# A nanobody against a Streptomyces recombinase family protein

A tryptophan sits toward one end of a helix in our target, a recombinase family protein from Streptomyces. That helix, a neighbouring phenylalanine and a nearby strand form the site facing the binder, a 119-residue nanobody. All structures and outcomes here are computed, not measured, and real binding may differ.

The target sequence: MTEQVHGYMRAYPGTPDDEIEADQERMRAWAVGRGWELVEVHEETAEGSLAALDELVEALGRTGARSVLVPSFQHLGTNLVLQAHLVDHLLWTRGAEVHSVGAPR

The starting nanobody: QVKLQESGGGLVQPGESLTLSCAVSVRILFIVRMGWYRQAPGKQREMVASIGYGGRTNYLDSVKGRFTVSRDNTKNTVKLQMNSLKPEDTAIYYCNARAIGGDSLSSYWGQGTQVTVSS

Backbone model:
Amino acid sequence: MTEQVHGYMRAYPGTPDDEIEADQERMRAWAVGRGWELVEVHEETAEGSLAALDELVEALGRTGARSVLVPSFQHLGTNLVLQAHLVDHLLWTRGAEVHSVGAPR
Amino acid sequence: QVKLQESGGGLVQPGESLTLSCAVSVRILFIVRMGWYRQAPGKQREMVASIGYGGRTNYLDSVKGRFTVSRDNTKNTVKLQMNSLKPEDTAIYYCNARAIGGDSLSSYWGQGTQVTVSS
Repeated sequence: MTEQVHGYMRAYPGTPDDEIEADQERMRAWAVGRGWELVEVHEETAEGSLAALDELVEALGRTGARSVLVPSFQHLGTNLVLQAHLVDHLLWTRGAEVHSVGAPR
Repeated sequence: QVKLQESGGGLVQPGESLTLSCAVSVRILFIVRMGWYRQAPGKQREMVASIGYGGRTNYLDSVKGRFTVSRDNTKNTVKLQMNSLKPEDTAIYYCNARAIGGDSLSSYWGQGTQVTVSS
């Protein structure tokens, strides 16, 4: 029984490719370390867009996954109110907890 | 340190009311959700009521209509109004806060306050 998890990150234009790849790998390694399967990473590619967050919410409904990984909470927004709102939204709508994998940074 | 300070517990008769209150002593954390859990002797701790920053509430089914949770975001306080209390509500009630700080989401717990409804 492998727990399935989803990732969420920002990959805006201008972000260095090695930074994006490092964030993806940190999320994969974090999941592997817990025996979890990272099934999909949802990436925001336009500033101000929450399209990938909407996709994440739908995907959580399909898979029944109860965990979401982010490189850091800044990927949910630079504003703590927004971060809190989105963390609570995922918990309320899908029962999903958000984990930051970037703490060692 | 984060400190949760609970008050309002006590001994009451069936049908009476109590108000529990909890204040979170913190300045560097952002409180995402606050709430109340309870644990009766020999039972597992269970969520009773919780409330998010935006005001969304969640209740244990057996307390819906009798208990009301509210929060004051400026004072970081949460209250639980408990009406029509029953002997089955007897438990230690714990305040909980889930907060963002230092790029992590953590849970913080109070020491608990006893609520006893005489049978």

Numbering is sequential along each chain and follows no antibody scheme. Each step makes one or more swaps in the incumbent, the best design so far, and is compared with it.

## Around the target's W92 and F73

Step 1. Is N58I in the binder's CDR2 worth making?

Prediction: Probably, yes; binding is expected to improve. Asparagine and isoleucine both lie against the target's W92, and the nonpolar isoleucine may suit the indole ring better in this arrangement. N58I joins the incumbent.

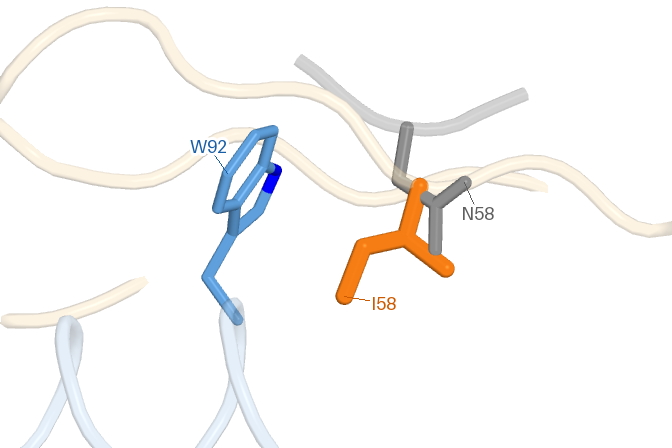
N58I beside the target's W92, with the old side chain gray, the new one orange and target residues blue. Throughout, dashed lines are the polar contacts of just the one model drawn; the text goes by what most predictions agree on, which may be fewer bonds.

Step 2. What does I100L/D103F in CDR3 do to affinity?

Prediction: Affinity falls sharply. The binder's I100 nestles among the target's F73, L80, Q83, A84 and V87, whereas leucine misses V87. The binder's D103 rests on the target's S72 and hydrogen bonds to its S100 and F73 backbone. Phenylalanine cannot make those bonds and lies on the target's P104 instead. Either swap could be responsible, and both are dropped.

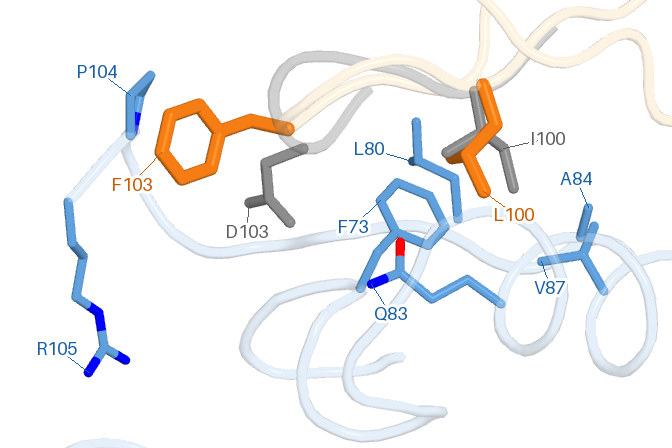
I100L/D103F with the target's F73, L80, Q83, A84, V87, P104 and R105.

Step 3. Would S104E in CDR3 leave the binder binding any differently?

Prediction: No, essentially no differently. Serine and glutamate alike only graze the target's F73, so the added charge seems to have little to act on. The incumbent stays.

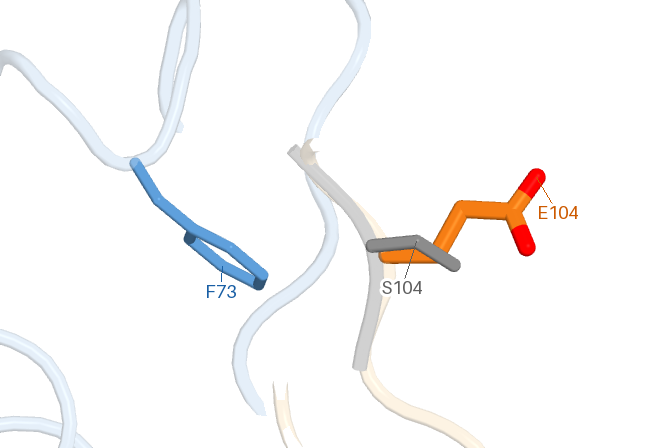
S104E near the target's F73.

## Facing the target's D88 and E97

Step 4. Is the effect of R33H in CDR1 positive, negative or null?

Prediction: Strongly negative. The binder's R33 forms a salt bridge with the target's D88 and leans on L91. With histidine, no reliable bound arrangement emerges. Shorter and mostly uncharged, it probably cannot replace the bridge, and arginine stays.

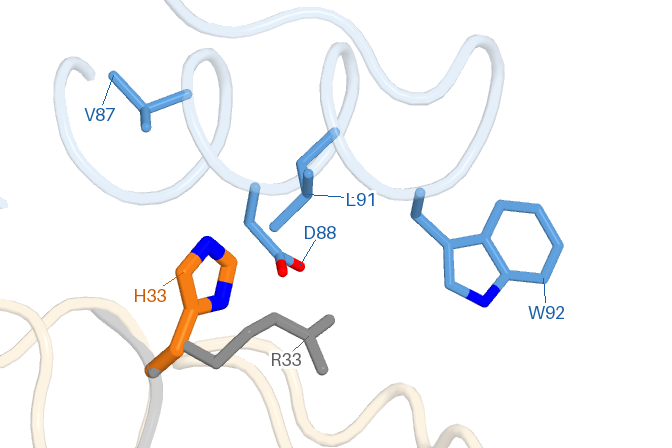
R33H with the target's V87, D88, L91 and W92.

Step 5. Would you say that R98N in CDR3 makes binding tighter or looser?

Prediction: Looser. The binder's R98 pairs with E97 on the target's strand, while the short, neutral asparagine finds no lasting partner. New contacts between the binder's R56 and the target's H89 apparently do not compensate, so the swap is discarded.

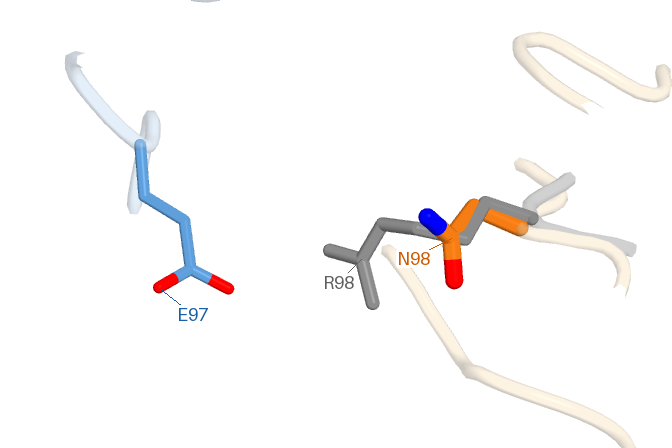
R98N near the target's E97.

Step 6. Is R33E in the binder worth making?

Prediction: Probably not; binding is expected to drop steeply. The salt bridge to the target's D88 disappears, and packing on L91 dwindles to a light touch. Glutamate may also be repelled by D88. The incumbent is unchanged.

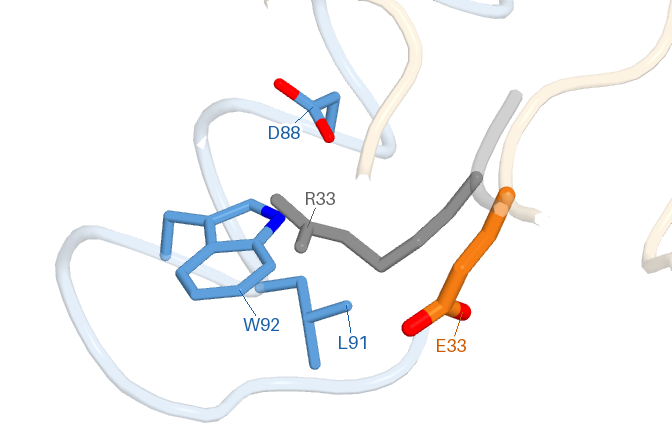
R33E with the target's D88, L91 and W92.

Step 7. How does R33G in the binder affect affinity?

Prediction: Affinity decreases greatly. Glycine has no side chain to reach the target's D88 or L91, and the modelled placement becomes unreliable. Together with histidine and glutamate, this suggests that the position needs both length and positive charge. R33 remains.

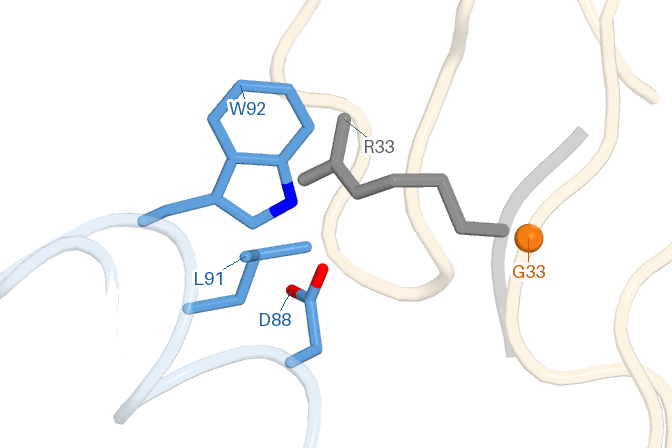
R33G with the target's D88, L91 and W92.

Step 8. Would the binder hold the target any differently with R98K?

Prediction: Yes, more strongly. Lysine preserves the salt bridge to the target's E97 that asparagine loses. Elsewhere, the binder's L105 settles onto the target's V87, while the binder's F30 leaves V81. The slimmer cation may let CDR3 sit better, though the contacts do not prove it. The incumbent now carries N58I/R98K.

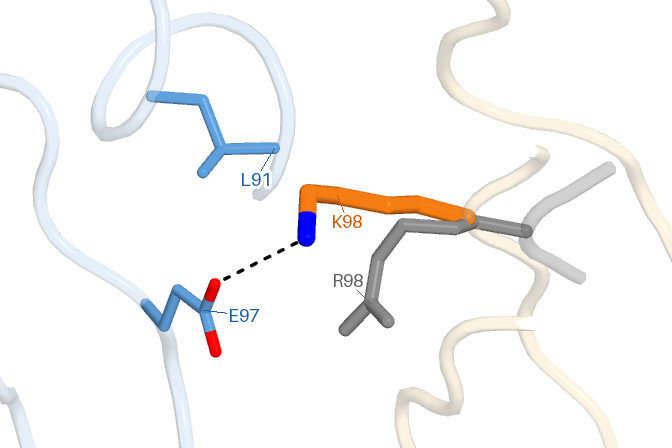
R98K with the target's L91 and E97.

## Along the helix and its flanks

Step 9. Is the effect of I58N/S104E, in CDR2 and CDR3, positive, negative or null?

Prediction: Positive. The restored asparagine hydrogen bonds to the backbone of the target's W92, where isoleucine simply packs against that residue. The binder's E104, like serine, only skims F73. The binder's V32 also gains the target's V87, and R33 gains L91 and W92.

Asparagine makes a different contact than in step 1, so the preference at this position may depend on its surroundings. S104E alone is neutral in step 3, but neither swap is isolated in this background. Both are kept, leaving the incumbent with R98K/S104E relative to the start.

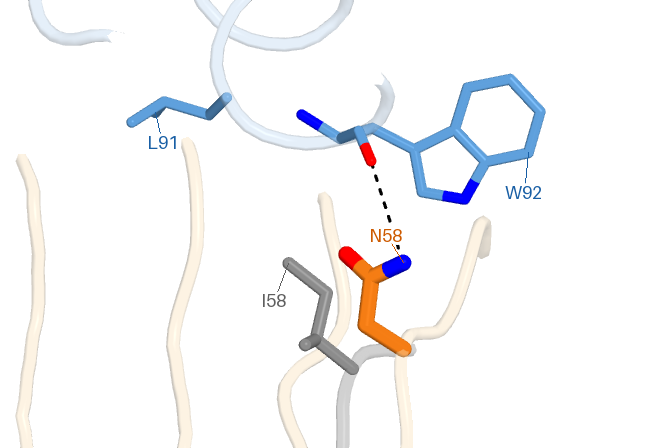
I58N with the target's L91 and W92.

Step 10. Can you tell whether S107D in CDR3 tightens or loosens binding?

Prediction: It loosens it. Serine has no persistent contact, but aspartate brings a negative charge close to the target's E97, and repulsion is the likely cost. The binder's R33 also slips off the target's L91 and W92, and R56 loses its hydrogen bond to H89. Serine stays.

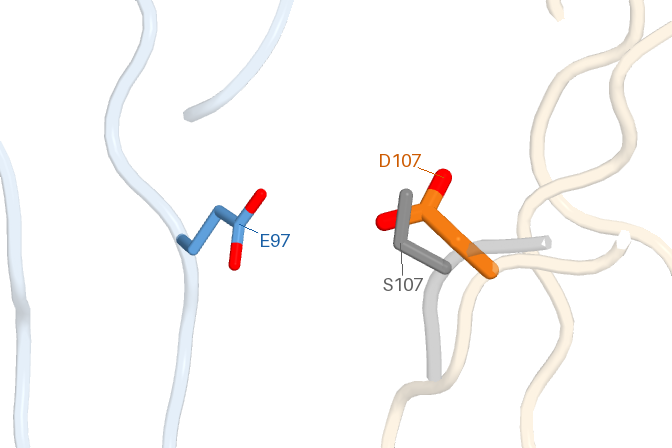
S107D near the target's E97.

Step 11. Is V32I in CDR1 worth making?

Prediction: Probably not; a large loss of binding is expected. Valine fits against the target's A84, V87 and D88, and isoleucine loses D88. In CDR3, I100 parts from the target's V87 and D103 stops packing on F73. The extra carbon may wedge the binder away from the helix. Valine is retained.

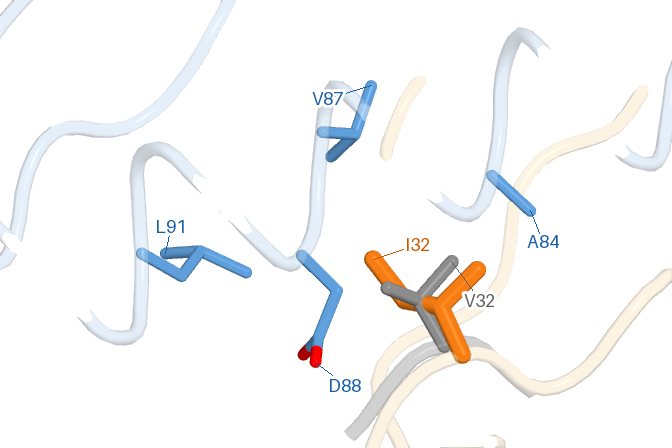
V32I with the target's A84, V87, D88 and L91.

Step 12. What happens to affinity with D103N in CDR3?

Prediction: It decreases greatly. Asparagine still rests on the target's S72 and hydrogen bonds to its S100 and F73 backbone. Packing on F73 is lost, as is that of the binder's R33 on L91, but these changes hardly explain so large a fall. A charged carboxylate may make stronger hydrogen bonds than an amide, which would also fit step 2. Aspartate stays.

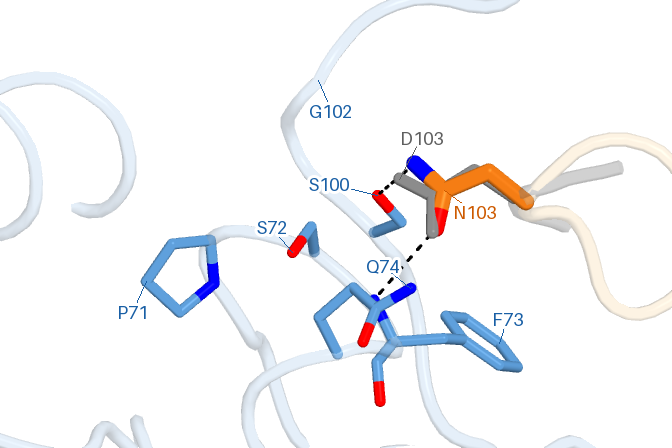
D103N with the target's P71, S72, F73, Q74, S100 and G102.

Step 13. Would N58W in CDR2 make any difference to binding?

Prediction: Yes, it binds more weakly. The hydrogen bond to the target's W92 backbone goes, and tryptophan makes no stable contact in return. The binder's R33 loses L91, and R56 loses H89. Since asparagine and isoleucine each reach W92, the large ring probably fits poorly here. The incumbent keeps N58.

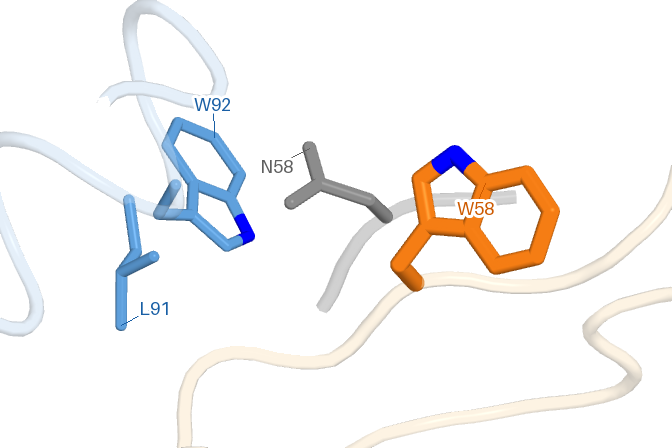
N58W with the target's L91 and W92.

## The helix face around the target's A84

Step 14. Is the effect of F30L/R33M in CDR1 positive, negative or null?

Prediction: Strongly negative. Leucine keeps phenylalanine's contacts with the target's L80 and A84 and adds V81. Methionine keeps L91 but gives up W92 and the salt bridge to D88. The binder's Y53 moves onto the helix, while T57 loses its backbone hydrogen bond to W92. The earlier swaps at position 33 make the missing charge the likelier cause, although F30L is not tested alone. Neither is kept.

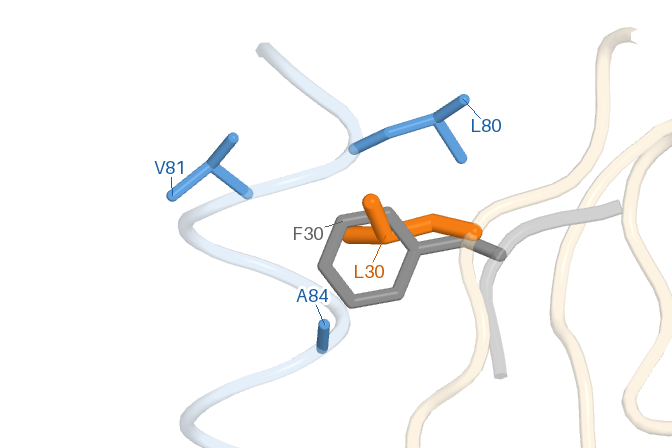
F30L with the target's L80, V81 and A84.

Step 15. Would you expect Y53F/S106L, in CDR2 and CDR3, to bind more tightly or more loosely?

Prediction: More tightly. Tyrosine has no consistent contact in the incumbent, whereas phenylalanine lies across the target's A84, H85 and D88. Neither serine nor leucine at binder position 106 engages the target steadily. The binder's V32 loses V87, and L105 loses F73. Shedding the hydroxyl may help the ring settle on the helix, but the gain belongs to the pair, and both enter the incumbent.

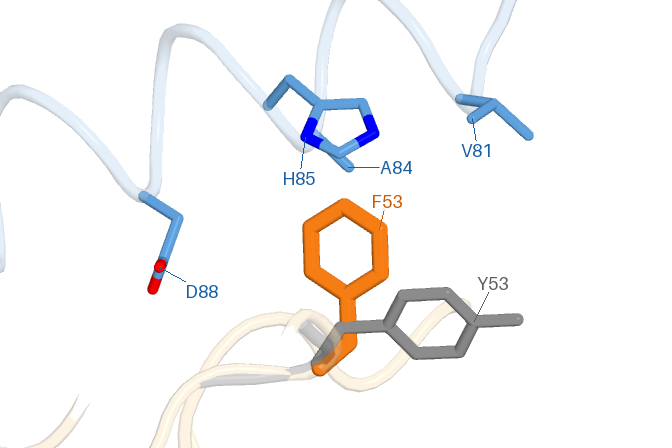
Y53F with the target's V81, A84, H85 and D88.

Step 16. Is F53P in CDR2 worth making?

Prediction: Probably not; binding is expected to fall a long way. Proline still touches the target's H85 and D88 but misses A84. The binder's T57 and N58 lose their hydrogen bonds to W92, with N58 merely packing there, and R33 leaves L91. Proline's constrained backbone may reshape CDR2. Phenylalanine stays.

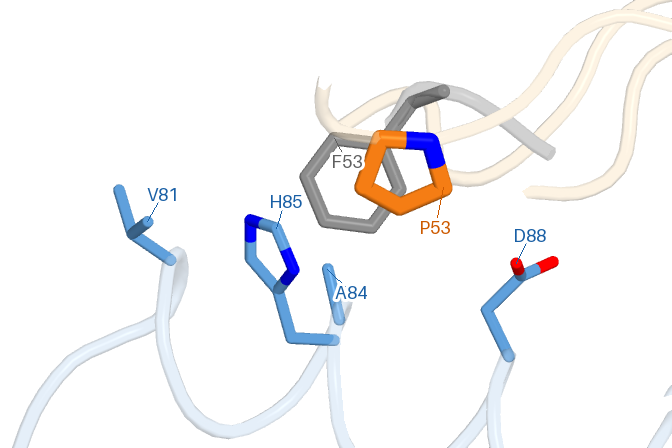
F53P with the target's V81, A84, H85 and D88.

## The whole interface

The best design comes from step 15 and differs from the start by Y53F/R98K/S104E/S106L. It is predicted to bind far better than the starting nanobody, with a confidently modelled interface.

Its sequence: QVKLQESGGGLVQPGESLTLSCAVSVRILFIVRMGWYRQAPGKQREMVASIGFGGRTNYLDSVKGRFTVSRDNTKNTVKLQMNSLKPEDTAIYYCNAKAIGGDELLSYWGQGTQVTVSS

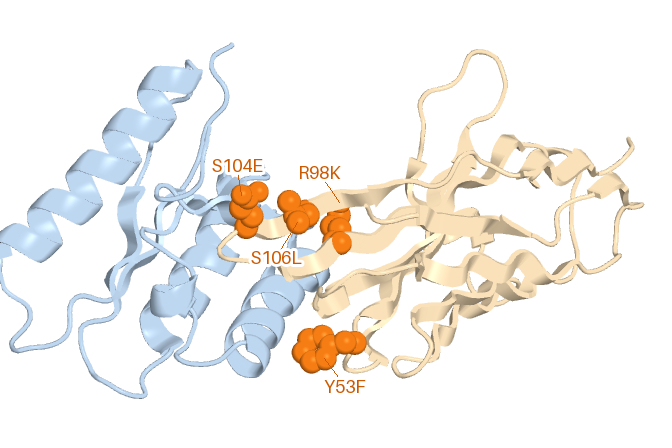
The final complex, with the target pale blue, the binder pale orange and side chains that differ from the start as orange spheres.

The predictions favor long, positive side chains opposite the target's acidic residues: arginine at binder position 33 for D88, and lysine at 98 for E97. They also favor aspartate at 103, hydrogen bonding to the target's S100 and F73 backbone.

Along the target's helix, the preferred design offers closely fitted nonpolar groups. The binder's F30 covers L80 and A84, the small V32 meets A84 and D88, and F53 spans A84, H85 and D88. Its I100 fills the patch between F73 and V87, with L105 also on V87. At the target's W92, the binder's R56 packs while T57 and N58 form hydrogen bonds.

The models disfavor removing the charge at binder positions 33, 98 or 103, placing an acid near the target's E97, adding bulk at 32, and using tryptophan at 58 or proline at 53.